# A nanobody against an acidic helical surface

How can a binder grip a surface where carboxylates lie among hydrophobic side chains? Covering nonpolar groups is generally favorable, but taking water away from a glutamate or aspartate is costly unless a hydrogen bond donor or a positive charge replaces it. This was the problem posed by a helical site on the target, a DNA-binding protein from Gammaproteobacteria.

Target sequence: MSIDQISLPKGVGPHAAKLLDAITGASTYEELNRAGGKAEGFVLGLESAKAIKSQIAESLYVAYDDAASNRAGELKG

Starting nanobody: DVQLVESGGGLVQPGGSLRLSCAASGFTFSSNSMGWFRQAPGKEREFIGAIRKNSDRTHYAVSEKGRFTISRDNSKNTLYLQMNSLRPEDTAVYYCAAVNSFTLFPVPEKYDYWGQGTLVTVSS

Backbone model:
Amino acid sequence: MSIDQISLPKGVGPHAAKLLDAITGASTYEELNRAGGKAEGFVLGLESAKAIKSQIAESLYVAYDDAASNRAGELKG
Amino acid sequence: DVQLVESGGGLVQPGGSLRLSCAASGFTFSSNSMGWFRQAPGKEREFIGAIRKNSDRTHYAVSEKGRFTISRDNSKNTLYLQMNSLRPEDTAVYYCAAVNSFTLFPVPEKYDYWGQGTLVTVSS
């Protein structure tokens, strides 16, 4: 699932995409883990502040999970 | 004290199947995402897949190719890994891991709790 297909509040999309770029661009497992933590914190914050509903939060987690799995496979070679 | 204990490992012939279990205690099982990793001799720990807390949503490593299935039974505090069509390259120590997180990252450093592992040997 790509982030472009997720309905997000105005102004949230660019930040969500920046976090995805950090995941896809991580050059070490340590960088990938840090990027993942930032992305999770962002989504958790949005849901906790009621800026997004739980279904949208789930969609973001899935998008970040998919990106992280792909990037981890690339780092292994 | 948190404990994860893997079982079900052993010797199996190529093409065979094996079901691993991971018994959990010392934490709220349903509030943790659970993952399976493996480590072959001389290699780094490899992500197999994970299952999200409070749901049946799973995520598998791309290289897994649909041979493995992860499930959990929250009433028994147990995580499962069903492995089919086993190959000699699946020989490894298999570890379960837990994290109180919504993301299912394939990075070992994300997971807080680890089992001691169970050895799976695939050989004729």

Residues are numbered sequentially along each chain, not by an antibody scheme. Every structure here was modeled, and every verdict on binding was predicted from the modeled interface rather than measured.

At the start, the nanobody's CDR2 loop lay along the target stretch from E58 to S69, while CDR3 reached between that stretch and the one carrying L32, N33, G36 and E40. Each design below made one substitution in the parent, meaning the best nanobody up to that point, and was compared with it.

## 1. S101W

The calculation disfavored S101W, in CDR3. In the parent, the serine formed a hydrogen bond with target E40, whereas the tryptophan variant could not be placed on the target with confidence. An indole can also donate a hydrogen bond, but it is much larger and probably could not reproduce the hydroxyl's close approach.

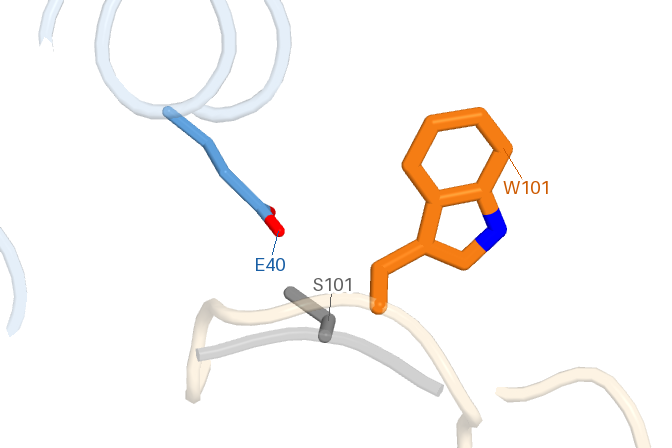
S101W laid onto the parent's pose beside target E40, with the old side chain gray, the new one orange and the target blue. Throughout, dashed lines are the polar contacts of just the one model drawn; some don't hold up in repeat predictions, and the text doesn't count them.

## 2. R52L

R52L, in CDR2, was also disfavored. The arginine had rested against target E58 and formed salt bridges with both E58 and D65. No reliable complex emerged with leucine, which is shorter and uncharged and presumably left those carboxylates short of a partner.

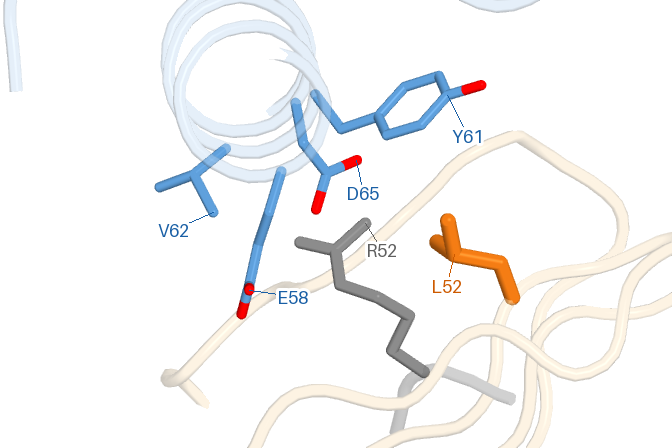
R52L with target E58, Y61, V62 and D65.

## 3. P106S

The CDR3 substitution P106S was disfavored by the calculation. The proline ring had lain against target A68, S69 and A72, and the serine variant's position was uncertain. Proline offers a compact nonpolar surface and restricts the backbone, so the loss could have reflected poorer packing, a looser loop or both.

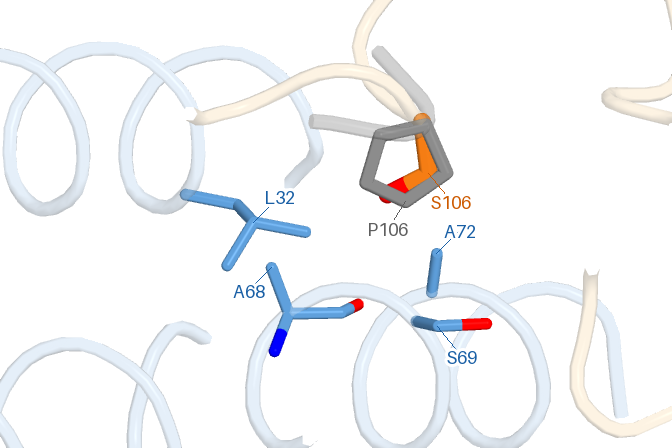
P106S superimposed on the parent's pose, with target L32, A68, S69 and A72.

## 4. T103W

T103W, in CDR3, was disfavored, leaving the starting nanobody as the parent. Threonine had hydrogen-bonded to target E40 while touching both E40 and Y61. The tryptophan variant gave no trustworthy arrangement, and its double ring may have been too large for the space between them.

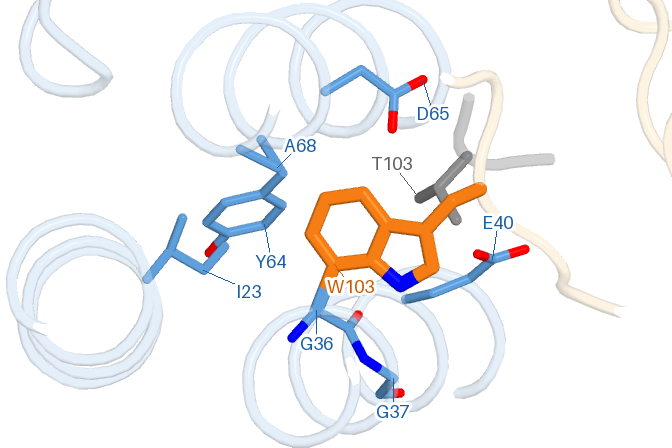
T103W among target I23, G36, G37, E40, Y64, D65 and A68.

## 5. F102Y

The calculation favored F102Y, and this CDR3 substitution was carried forward. Phenylalanine had contacted target Y61 and made a backbone hydrogen bond to target E40. Tyrosine kept both interactions and also packed against E40. Its hydroxyl may have made the ring a better neighbor for a partly charged, partly aromatic patch, although no hydrogen bond from that group was seen.

Elsewhere, binder R52 gained contact with target Y61, binder H59 stopped packing against target S69, and binder K110 lost its salt bridge to target E40. The predicted gain thus came with several small rearrangements.

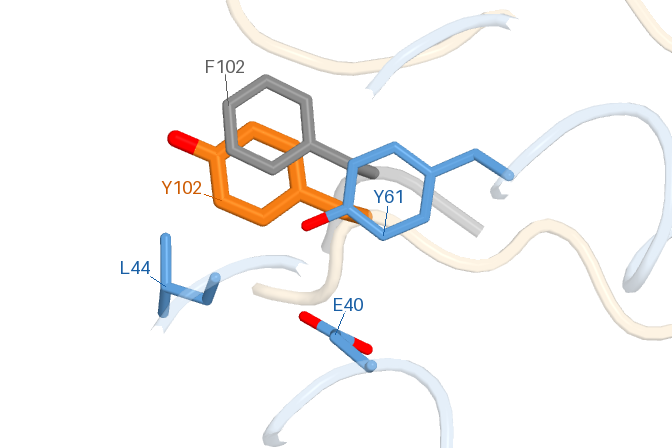
F102Y with target E40, L44 and Y61.

## 6. T103Q

T103Q was strongly disfavored relative to the new parent. There, the CDR3 threonine bonded to target E40 through both its backbone and its side chain, and it touched target Y61. With glutamine, no binding mode was clear. Polarity alone was evidently not enough, and the longer, more flexible side chain may have fitted poorly.

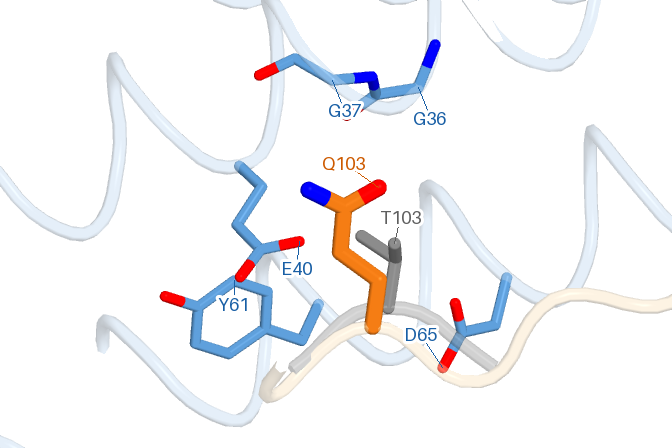
T103Q laid onto the parent's pose, with target G36, G37, E40, Y61 and D65.

## 7. R57S

In CDR2, R57S was heavily disfavored by the calculation. The arginine, which had touched target V62 in the starting model, now lay against target E58 and formed a salt bridge with it. The serine variant could not be docked convincingly, suggesting that this particular parent depended on the arginine's reach or charge.

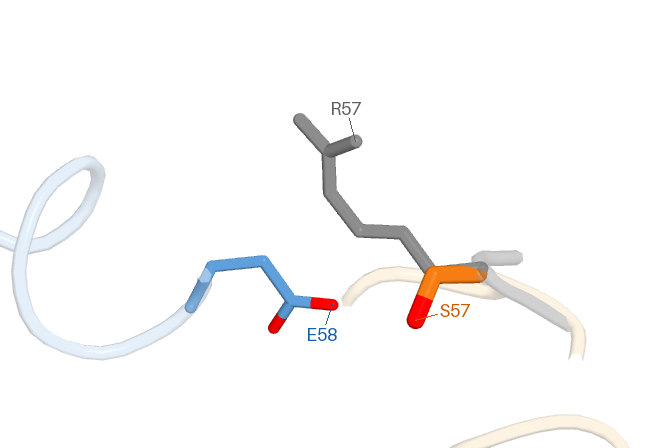
R57S superimposed on the parent's pose beside target E58.

## 8. T103Y

The calculation strongly disfavored T103Y. It replaced the small CDR3 residue that bonded to target E40 and touched target Y61, and the resulting model was too uncertain to show new contacts. Together with the tryptophan and glutamine results, this pointed to limited room for long or bulky side chains.

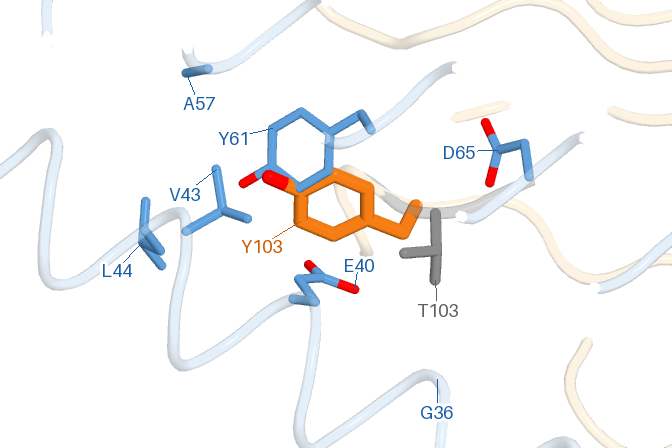
T103Y laid onto the parent's pose, with target G36, E40, V43, L44, A57, Y61 and D65.

## 9. T103L

T103L came out about level with the parent, so threonine was retained. Leucine gave up the hydrogen bonds to target E40 and instead packed against target G36, E40 and Y61. Nearby, binder Y102 gained contact with target L44, while binder F105 lost contact with target I23.

The threonine's hydrogen bonds therefore appeared replaceable, perhaps because nonpolar packing made up for them. Across the substitutions at this position, compactness seemed to matter more than polarity.

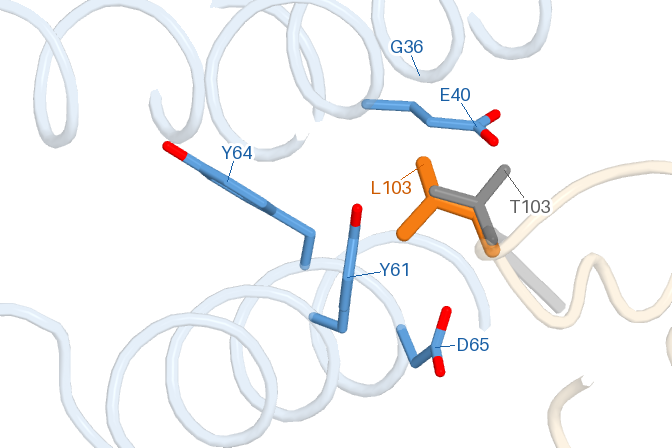
T103L with target G36, E40, Y61, Y64 and D65.

## 10. K110F

K110F, in CDR3, was disfavored by a wide margin. The parent's lysine only grazed target N33 and E40, and the phenylalanine variant had no dependable placement, so the contacts did not explain the size of the effect. One possibility is that the positive charge helped at a distance against this acidic surface.

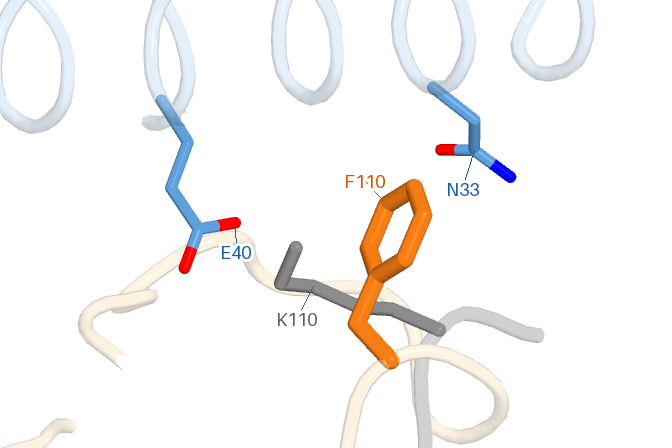
K110F with target N33 and E40.

## 11. L104F

The calculation heavily disfavored L104F, in CDR3. Leucine had leaned against target D65 while its backbone hydrogen-bonded to the same residue. The variant's interface remained unresolved. Phenylalanine has the same backbone donor, so its broad, rigid ring may have kept the loop from seating closely enough to use it.

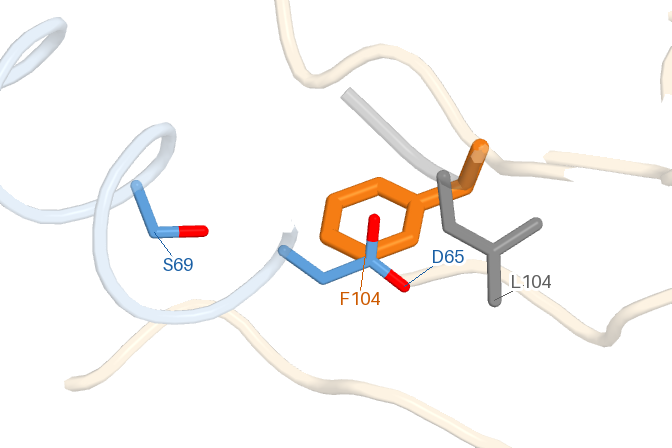
L104F superimposed on the parent's pose, with target D65 and S69.

## 12. E109L

E109L, in CDR3, was strongly favored by the calculation and joined F102Y in the parent. The glutamate had made only glancing contact with target N33. Leucine packed against target E30, and binder Y102 gained contact with target L44.

Removing a negative charge near E30 plausibly relieved repulsion, while leucine supplied nonpolar surface. A glutamate has methylene groups as well as a carboxylate, so it can accept a hydrophobic neighbor. This single substitution could not separate the two effects.

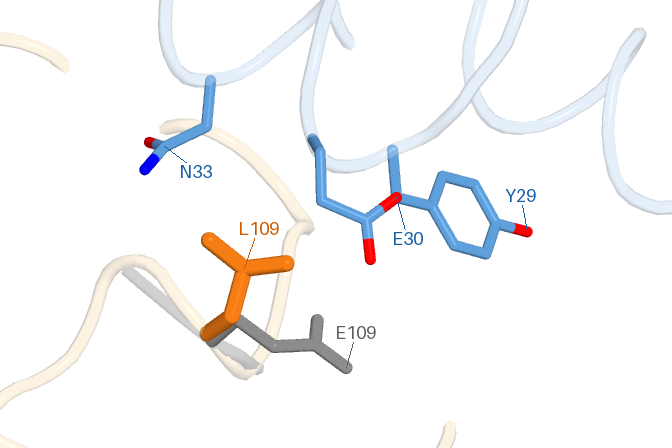
E109L with target Y29, E30 and N33.

## 13. S101N

Against the updated parent, S101N was strongly disfavored. The CDR3 serine still hydrogen-bonded to target E40, but no credible complex was obtained with asparagine. An amide can donate hydrogen bonds, though from farther out and at different angles. As with tryptophan, the result suggested a need for serine's small size and short reach.

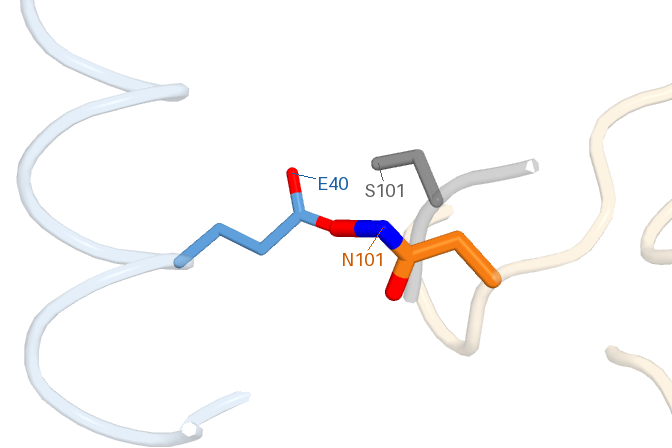
S101N beside target E40.

## 14. P106L

The calculation disfavored P106L by a large margin. Proline had contacted target A68 and S69, and the leucine variant could not be positioned reliably. Since neither polar serine nor nonpolar leucine could stand in for it, the ring's shape or its restraint on CDR3 was probably what counted.

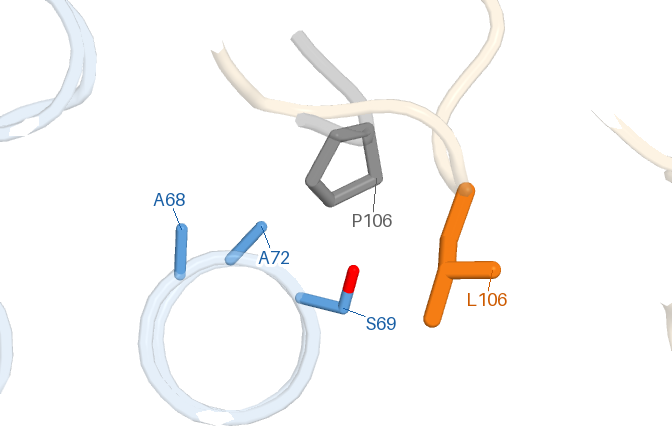
P106L with target A68, S69 and A72.

## 15. L104N

L104N was also strongly disfavored. The parent's leucine provided packing and a backbone hydrogen bond at target D65, and neither could be confirmed in the uncertain asparagine model. Asparagine is somewhat like leucine in shape but polar, whereas phenylalanine is nonpolar but larger. This CDR3 position seemed to need both moderate size and hydrophobic character.

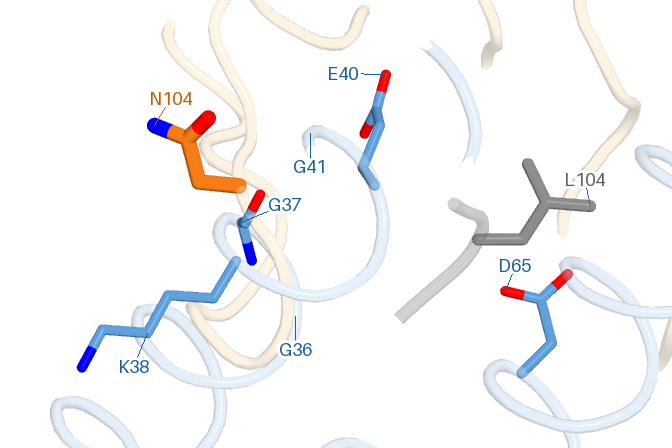
L104N laid onto the parent's pose, with target G36, G37, K38, E40, G41 and D65.

## 16. R57S

Made in the parent carrying E109L, R57S was favored by the calculation and was kept. Arginine's packing and salt bridge with target E58 gave way to a hydrogen bond from serine to the same carboxylate.

The identical CDR2 substitution had been heavily disfavored in design 7, and the two parents differed only at position 109. Perhaps L109 secured the complex well enough that a short neutral donor could serve, without the cost of immobilizing a long side chain. The local contacts alone did not explain the reversal.

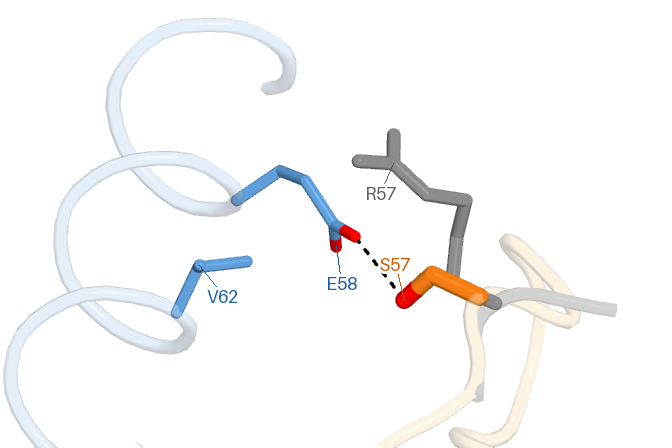
R57S with target E58 and V62.

## What this target wants from a binder

The best design combined R57S, F102Y and E109L. It was strongly favored over the start, and its interface was predicted with confidence.

Final nanobody: DVQLVESGGGLVQPGGSLRLSCAASGFTFSSNSMGWFRQAPGKEREFIGAIRKNSDSTHYAVSEKGRFTISRDNSKNTLYLQMNSLRPEDTAVYYCAAVNSYTLFPVPLKYDYWGQGTLVTVSS

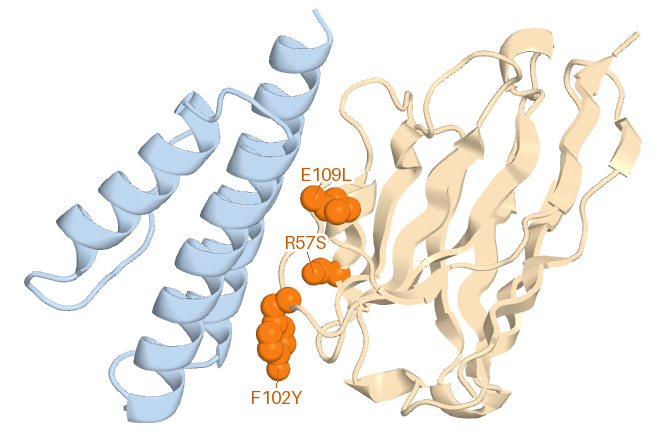
The whole final complex, with the target pale blue, the binder pale orange and the side chains that differ from the start as orange spheres.

The predictions favored well-placed partners for the target's carboxylates. In CDR2, positively charged R52 bridged target E58 and D65, the hydroxyls of S55 and S57 bonded to E58, and H59 bonded to target S69 and the backbone of D65. In CDR3, S101, T103 and the backbone of Y102 bonded to target E40, while the backbone of L104 engaged target D65. Position 101 did best as a small serine, and position 103 accepted either threonine or leucine.

Around these polar contacts, the predictions favored closely fitted packing: tyrosine at 102 against target E40, L44 and Y61, leucine at 104 against D65, proline at 106 against A68 and S69, and leucine at 109 against E30. Binder F105 spanned target I23, L32, G36, Y64, D65 and A68, and binder V107 touched target Y29, though neither position was varied.

The calculation argued against larger side chains at binder position 101, long or aromatic ones at 103, polar or aromatic ones at 104, and a negative charge at 109. It also disfavored replacing P106 or exchanging the positive charge at 52 or 110 for a hydrophobic group. Serine at 57 was favored only with L109 present, so a preference predicted in one parent needed checking again in the next.